# Reshaping a minibinder against ribosomal protein uL22

The binder covers a surface of large ribosomal subunit protein uL22 from *Rickettsia canadensis* that is built mainly from strands, with a helix and loops alongside. It offers backbone groups for hydrogen bonding and nonpolar side chains set among lysines and arginines. All structures and binding effects here are computed predictions, not experimental observations.

Target sequence: MVQENKNFATAKAKSIRVSPRKLNLVAAFIRNMKVSEALVQLTFSPKRIAKVVKTCLQSAIANAENNLGLDIDRLVVTKATVGKALVMKRVMPRAKGRATRINKFFSNLYITVTEKEDN

Starting binder, 73 residues: GDLDPAEVEELLAQIRDFASHIPQDDPDPEVLGVRRENGRLVALLRIFDYETDRFEFWEAIPVTIEQLEELEQ

The two are predicted to dock like this:
């Protein structure tokens, strides 16, 4: 019987109504930050999506603390990726123009926090 | 036909995730069919549009970020 000795925890946020590109900009911004710094940056970010990313990050931190007992002061955002998006495209009964399309994007966000040595 | 059941189920799961954000008093999206078009799955949906207050037809297409990324220089 081997209980894994995990030093990381993951959280996901599904079906976020934002394009994958816009979501990925915020995800990339916090990548490799200490969670304390990432939380500050997300809290004071003027971007509307920052609140969704912050909530997802907080879930990853809670998973790390509550489930694995990891030290929050040592957590770093080691993975922040946008996966599997859904494009919703409106179908027009009598489409005439090639430029008349309405697209909506729904994206998923995955955040992993990993306990690192003091730095 | 020639649809991969695992791919179809993943697409339906994505649609269910999308539907979970619809107010509970409004009709759920209806999946009318799934087809493969140019190697890509496409689901045809009937969805209530809050801005027009009527049902409209939509295509749901699963994509990766790499497939959406434009070359930006």
């Amino acid at each position: 019987m081997v209980q894994e000795n995990k030093n990381f925890a993951t959280a996901k946020a599904k079906s976020i109504r934002v394009s994958p590109r816009k979501l990925n900009l915020v995800a990339a911004f916090i990548r490799n930050m200490k969670v304390s710094e990432a939380l500050v940056q997300l809290t004071f970010s003027p971007k509307r999506i920052a609140k969704v990313v912050k909530t997802c990050l907080q879930s990853a931190i809670a998973n790390a603390e509550n489930n694995l007992g990891l030290d929050i002061d040592r957590l770093v955002v080691t993975k922040a990726t946008v996966g599997k998006a859904l494009v919703m495209k409106r179908v027009m009964p009598r489409a005439k123009g090639r430029a008349t399309r309405i697209n909506k994007f729904f994206s998923n966000l995955y955040i992993t926090v990993t306990e690192k040595e003091d730095n | 036909g020639d649809l991969d059941p695992a791919e179809v189920e993943e697409l339906l799961a994505q649609i269910r995730d999308f539907a979970s954000h619809i107010p509970q008093d409004d009709p759920d999206p209806e999946v009318l069919g799934v087809r493969r078009e140019n190697g890509r799955l496409v689901a045809l949906l009937r969805i209530f549009d809050y801005e027009t207050d009527r049902f409209e037809f939509w295509e749901a297409i699963p994509v990766t970020i790499e497939q959406l990324e434009e070359l930006e220089q």

The binder's third strand pairs with the target backbone from Ala85 to Val91. Its first helix lies against target Lys14, Ser15 and the neighbouring strands, while its second helix sits by target Pro20. Each design makes one substitution in the baseline, the best binder so far, and is compared with it.

## Asp17 to Trp

Changing binder Asp17 to Trp reduces predicted binding. In the first helix, the aspartate rests against target Lys14 and hydrogen bonds through its backbone to Ser15. The variant has no reliable pose, so crowding by the bulky indole is only a possible cause.

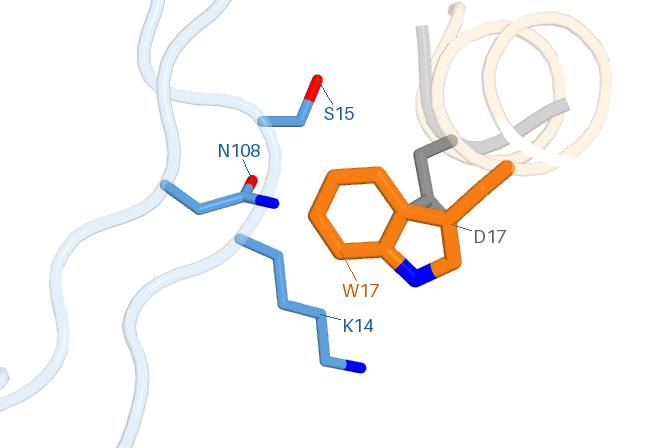
Asp17 to Trp, with the old side chain in gray, the new one in orange, and target Lys14, Ser15 and Asn108 in blue. Throughout, dashed lines are the polar contacts of just the one model drawn; the description keeps to bonds found in a majority of the models.

## Ile61 to Leu

With binder Ile61 changed to Leu, predicted binding is reduced. This third-strand residue forms a backbone hydrogen bond with target Val87. Leucine could in principle do the same, and its placement is uncertain, so the contacts leave the loss unexplained.

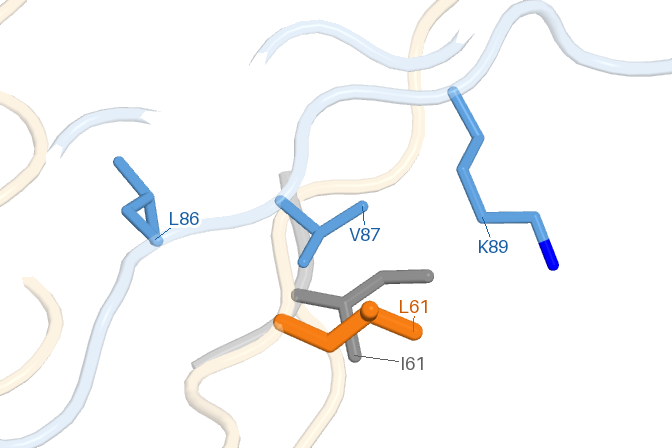
Ile61 to Leu beside target Leu86, Val87 and Lys89.

## Ala60 to Tyr

The substitution of binder Ala60 to Tyr greatly reduces predicted binding. Alanine's methyl group meets target Leu86 where the strands pair. No dependable pose emerges for tyrosine, but a large ring may not fit where the two backbones run so close.

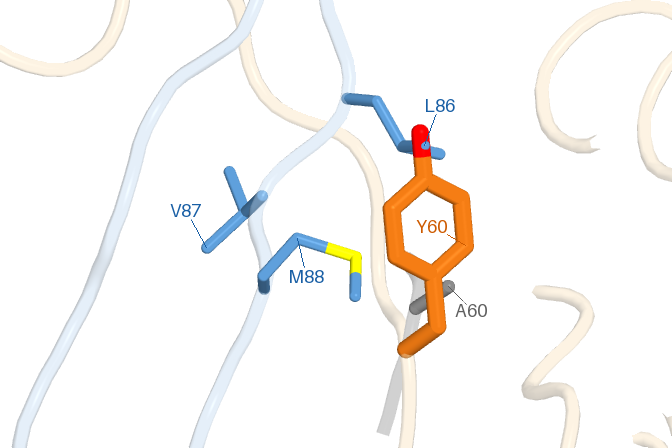
Ala60 to Tyr, overlaid on the earlier pose, with target Leu86, Val87 and Met88.

## Glu56 to Asp

Predicted binding is essentially unchanged when binder Glu56 becomes Asp. Both side chains form a salt bridge from the third strand to target Arg90, which suggests that the shorter acid still reaches its partner. The baseline keeps glutamate.

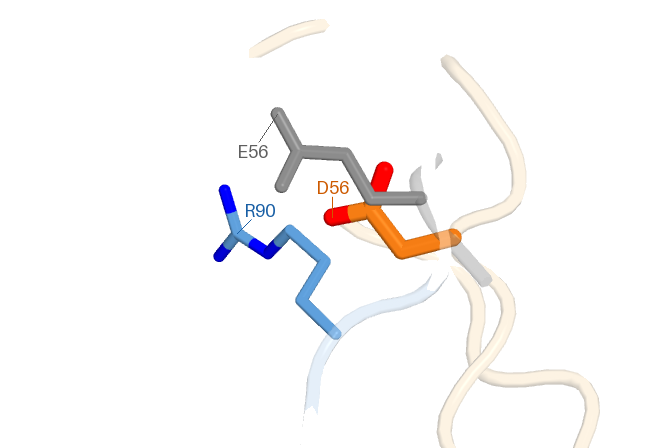
Glu56 to Asp next to target Arg90.

## His21 to Asn

Changing binder His21 to Asn leaves predicted binding about the same. Histidine, in the first helix, touches target Ser15. Asparagine keeps that contact and adds hydrogen bonds to Ser15 and the backbone of Lys14. These may do little more than replace bonds to water, and the substitution is not kept.

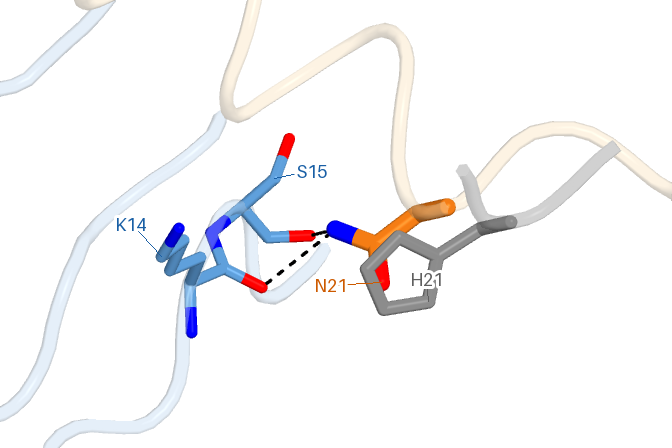
His21 to Asn alongside target Lys14 and Ser15.

## Ala60 to Ile

Binder Ala60 to Ile gives reduced predicted binding. Isoleucine is chemically suited to target Leu86, which alanine touches, yet this design cannot be placed with confidence. Together with the tyrosine result, this points to limited room at position 60.

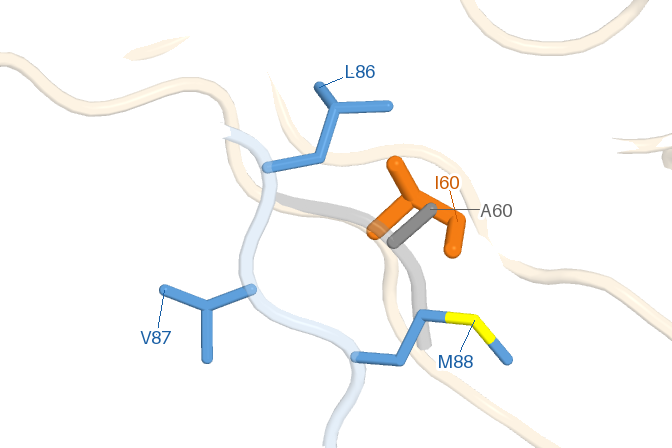
Ala60 to Ile near target Leu86, Val87 and Met88.

## Leu68 to Val

Predicted binding is reduced on changing binder Leu68 to Val. From the second helix, leucine reaches a nonpolar cluster of target Pro20, Val87 and Phe105. Valine is a carbon shorter and may fall short of it, although there is no trustworthy pose to confirm this.

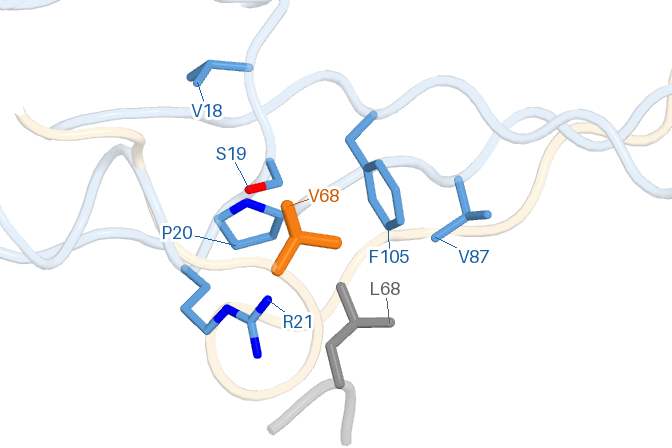
Leu68 to Val, laid onto the earlier pose, with target residues including Pro20, Val87 and Phe105.

## Leu11 to Gly

Taking binder Leu11 to Gly reduces predicted binding. Leucine only grazes target Leu86, and the variant's pose is uncertain, so direct contact explains little. Glycine favors helices poorly and leaves a gap, either of which could unsettle the binder's first helix.

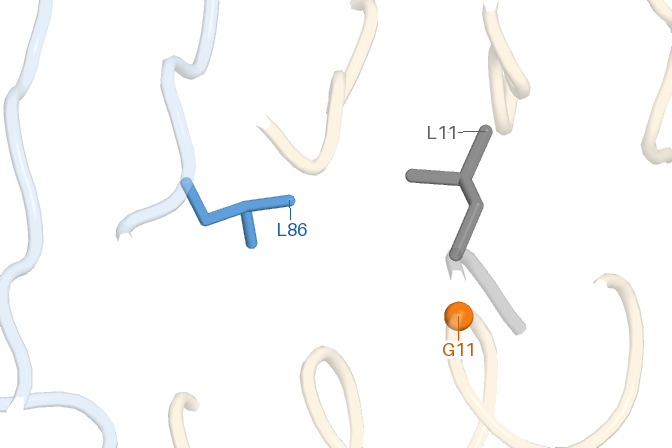
Leu11 to Gly near target Leu86.

## Leu11 to Phe

When binder Leu11 becomes Phe, predicted binding is reduced. The design yields no reliable pose to compare with leucine's faint contact with target Leu86. Since both removing and enlarging the side chain hurt, leucine may provide a fit that the binder's own fold depends on.

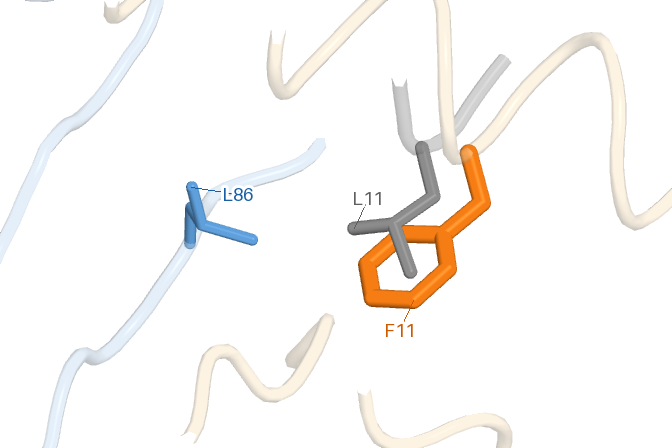
Leu11 to Phe shown with target Leu86.

## Glu72 to Val

Binder Glu72 to Val makes no appreciable difference to predicted binding. In the loop at the binder's end, glutamate lies against target Arg21, whereas valine meets Phe105. One peripheral contact seems to stand in for the other, and glutamate stays.

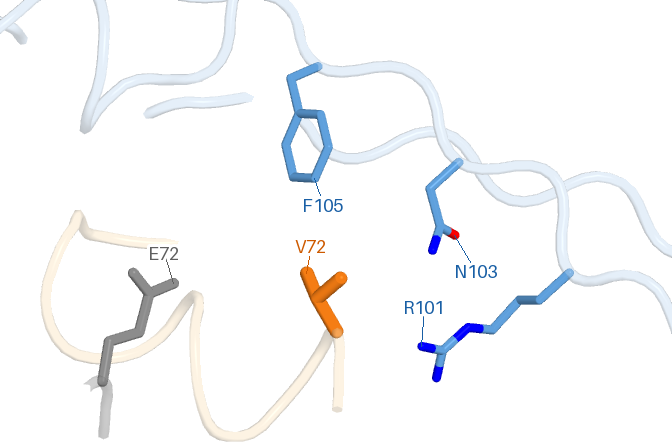
Glu72 to Val, with the old binder laid onto the new pose, near target Arg101, Asn103 and Phe105.

## His21 to Phe

Predicted binding holds steady with binder His21 changed to Phe. The new ring touches target Lys14 as well as Ser15, histidine's partner. Three different side chains now perform alike here, suggesting a tolerant position. The starting design remains the baseline.

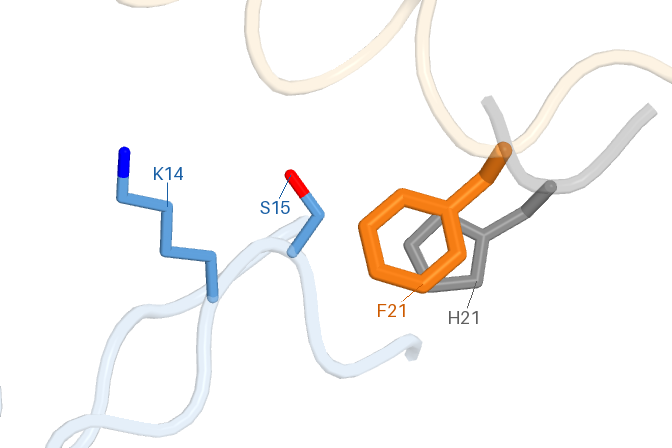
His21 to Phe beside target Lys14 and Ser15.

## Pro62 to Ile

Changing binder Pro62 to Ile improves predicted binding. Proline, in the third strand, only brushes target Ala85 and Leu86, while isoleucine settles against both. Isoleucine also suits strand geometry much better, so packing and backbone shape may both contribute.

Binder Thr64 gains contact with target Lys84. In exchange, binder Ala60 loses its packing against Leu86, Val63 its packing against Ala85, and Phe18 its backbone hydrogen bond to Ser15. Ile62 is carried forward.

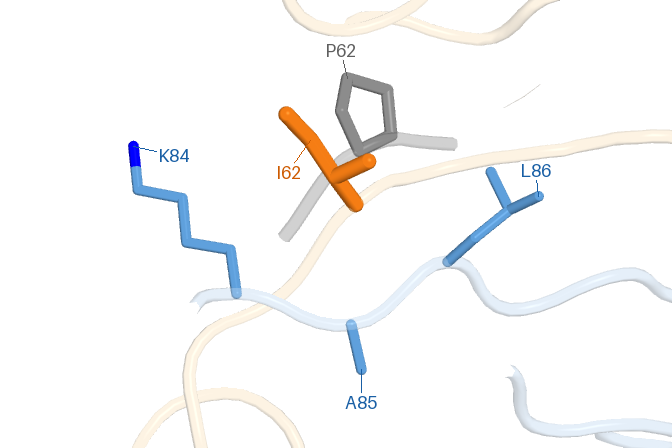
Pro62 to Ile with target Lys84, Ala85 and Leu86.

## Val63 to Phe

Predicted binding is sharply reduced by binder Val63 to Phe. Both residues hydrogen bond to the backbone of target Ala85 and touch Val87, so the differences lie nearby. Binder Ile62 shifts from target Leu86 to Lys84, and binder Ile65 loses target Pro20. The larger ring on the third strand plausibly displaces its neighbours.

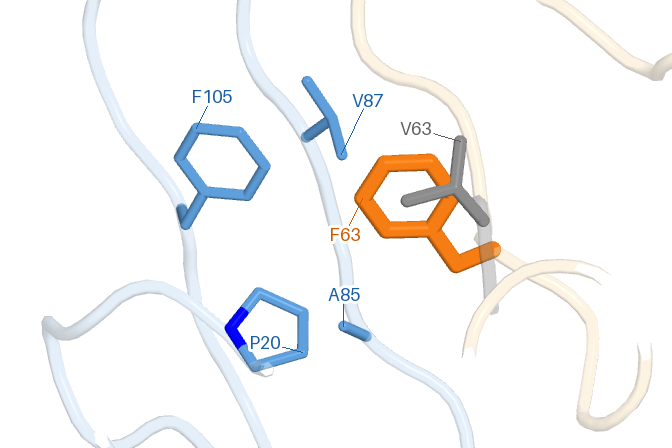
Val63 to Phe among target Pro20, Ala85, Val87 and Phe105.

## Phe18 to Asp

The substitution of binder Phe18 to Asp reduces predicted binding. From the first helix, phenylalanine covers target Met88 and Phe106. Aspartate hydrogen bonds to Ser15 and touches Leu86 and Phe106 but loses Met88, while binder Ile62 trades target Leu86 for Lys84. The hydrogen bond probably cannot repay the cost of putting a charge on this nonpolar patch.

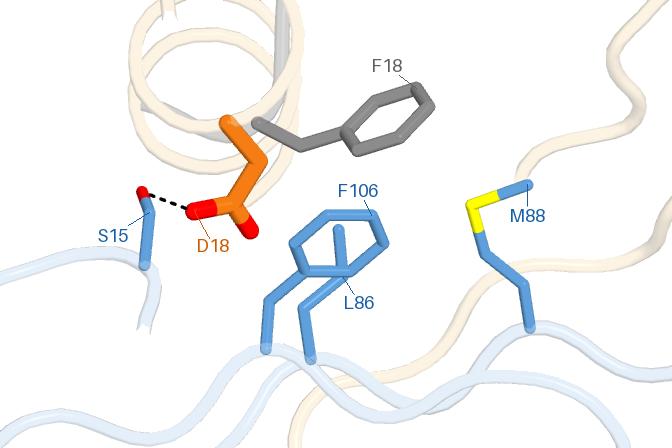
Phe18 to Asp with target Ser15, Leu86, Met88 and Phe106.

## Leu68 to Tyr

With binder Leu68 changed to Tyr, predicted binding is about unchanged. Tyrosine retains target Pro20 and Phe105 and extends to Ser19 and Ile102. Binder Glu56 and Ile61 also gain packing against target Arg90 and Val87, respectively. Considering valine too, the site appears to need sufficient reach without rewarding extra bulk. Leucine is retained.

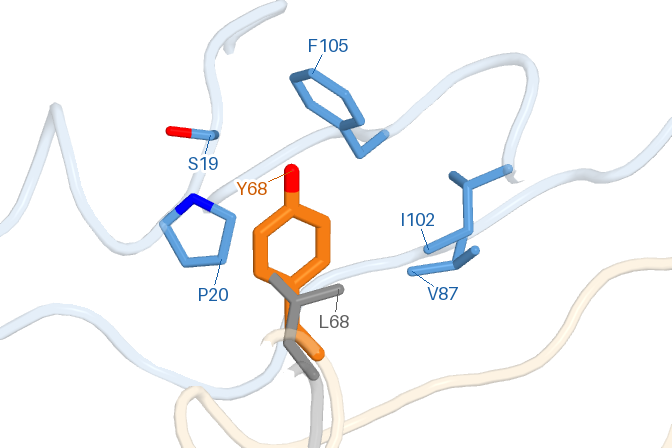
Leu68 to Tyr amid target Ser19, Pro20, Val87, Ile102 and Phe105.

## Asp25 to Phe

Predicted binding improves when binder Asp25 becomes Phe. The aspartate sits in a loop with no lasting target contact, whereas phenylalanine lies against target Met88 and Phe106, probably shielding more nonpolar surface from water.

Binder Phe18 gives up Met88, gains contact with target Ser15 and Ala85, and recovers its backbone hydrogen bond to Ser15. Binder Glu10 loses its salt bridge to target Lys84, and binder Gln14 its contact with Leu86. Phe25 joins Ile62 in the baseline.

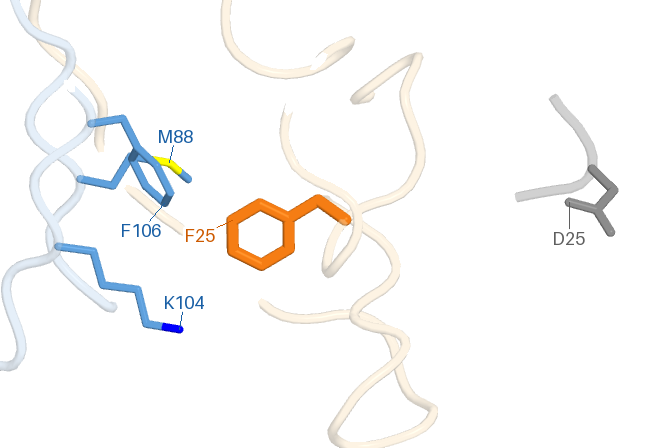
Asp25 to Phe, with the old binder overlaid on the new pose, beside target Met88, Lys104 and Phe106.

## Ala19 to Leu

Binder Ala19 to Leu gives improved predicted binding. Alanine makes no consistent target contact from the first helix, but leucine reaches target Met88, likely extending the cover over that nonpolar side chain. Target Arg90 also switches its salt bridge from binder Glu56 to Asp49. Leu19 is carried forward.

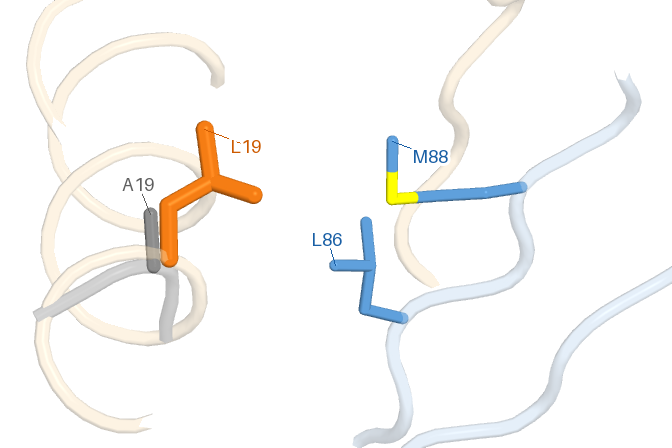
Ala19 to Leu next to target Leu86 and Met88.

## Ile61 to Met

Changing binder Ile61 to Met leaves predicted binding much as it was. Both residues touch target Val87 and hydrogen bond to its backbone. Flexible methionine may adapt where leucine does not, though the two are tested in different baselines. Isoleucine stays.

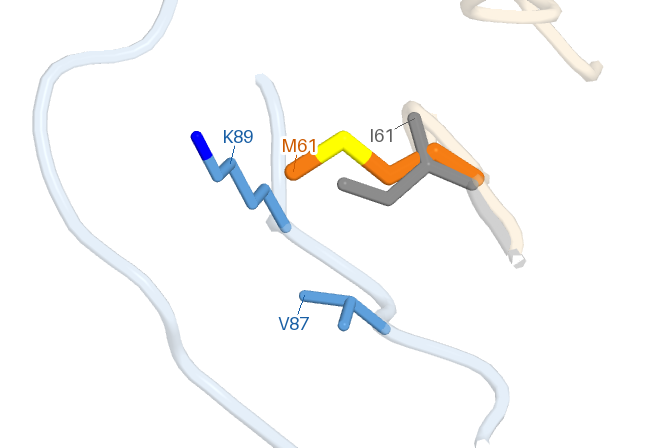
Ile61 to Met alongside target Val87 and Lys89.

## Phe57 to Ala

When binder Phe57 becomes Ala, predicted binding is greatly reduced. The backbone hydrogen bond to target Val91 disappears, leaving alanine without a stable target contact. Farther away, binder Phe18 loses target Ser107, and binder Leu19 loses target Met88. Alanine has the same backbone groups, so the ring probably acts indirectly, supporting the third strand and the fold around it.

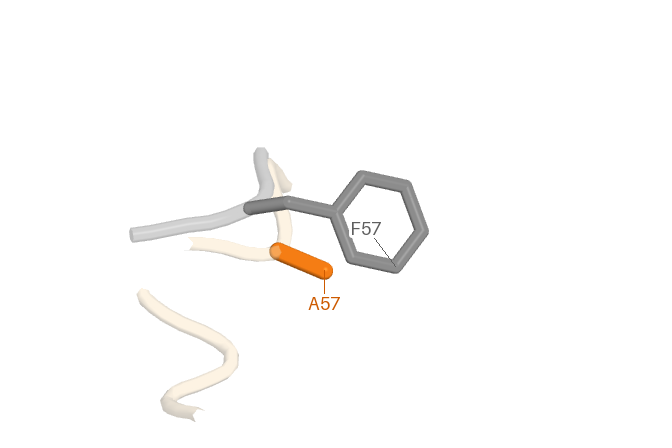
Phe57 to Ala, with the old binder laid onto the new pose and no target residue near enough to draw.

## The best design: Ala19 to Leu, Asp25 to Phe and Pro62 to Ile

The best design carries these three substitutions. Its predicted binding is greatly improved over the start, and its interface is modelled with confidence.

Final sequence: GDLDPAEVEELLAQIRDFLSHIPQFDPDPEVLGVRRENGRLVALLRIFDYETDRFEFWEAIIVTIEQLEELEQ

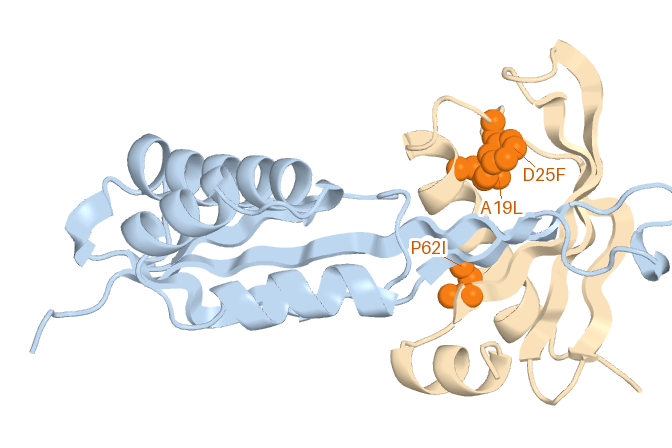
The whole final complex, with the target in pale blue, the binder in pale orange, and binder Leu19, Phe25 and Ile62 as orange spheres.

## What this target wants from a binder

The predictions favor a well-supported strand, with binder positions 57, 59, 61 and 63 pairing with the backbone of target Val91, Lys89, Val87 and Ala85, respectively. Along it, they favor phenylalanine at 57, a small residue at 60, isoleucine or methionine at 61, isoleucine over proline at 62, and compact valine at 63. Binder Trp58 spans target Met88 to Arg90 and Lys104, though no design varies it.

They also favor nonpolar cover on both sides of that strand. Binder Phe18, Leu19 and Phe25 share the patch formed by target Leu86, Met88 and Phe106. Binder Ile65 and Leu68 meet the area around target Pro20, where position 68 appears to need at least leucine's reach. Acidic residues pair with the target's lysines and arginines at the rim, and binder positions 21, 56 and 72 tolerate the alternatives tried.

The predictions argue against added bulk at binder positions 17, 60 and 63, an acid at 18, and leucine at 61. They also disfavor the substitutions tried at Leu11 and Phe57, whose side chains may hold the binder in shape while making little target contact themselves.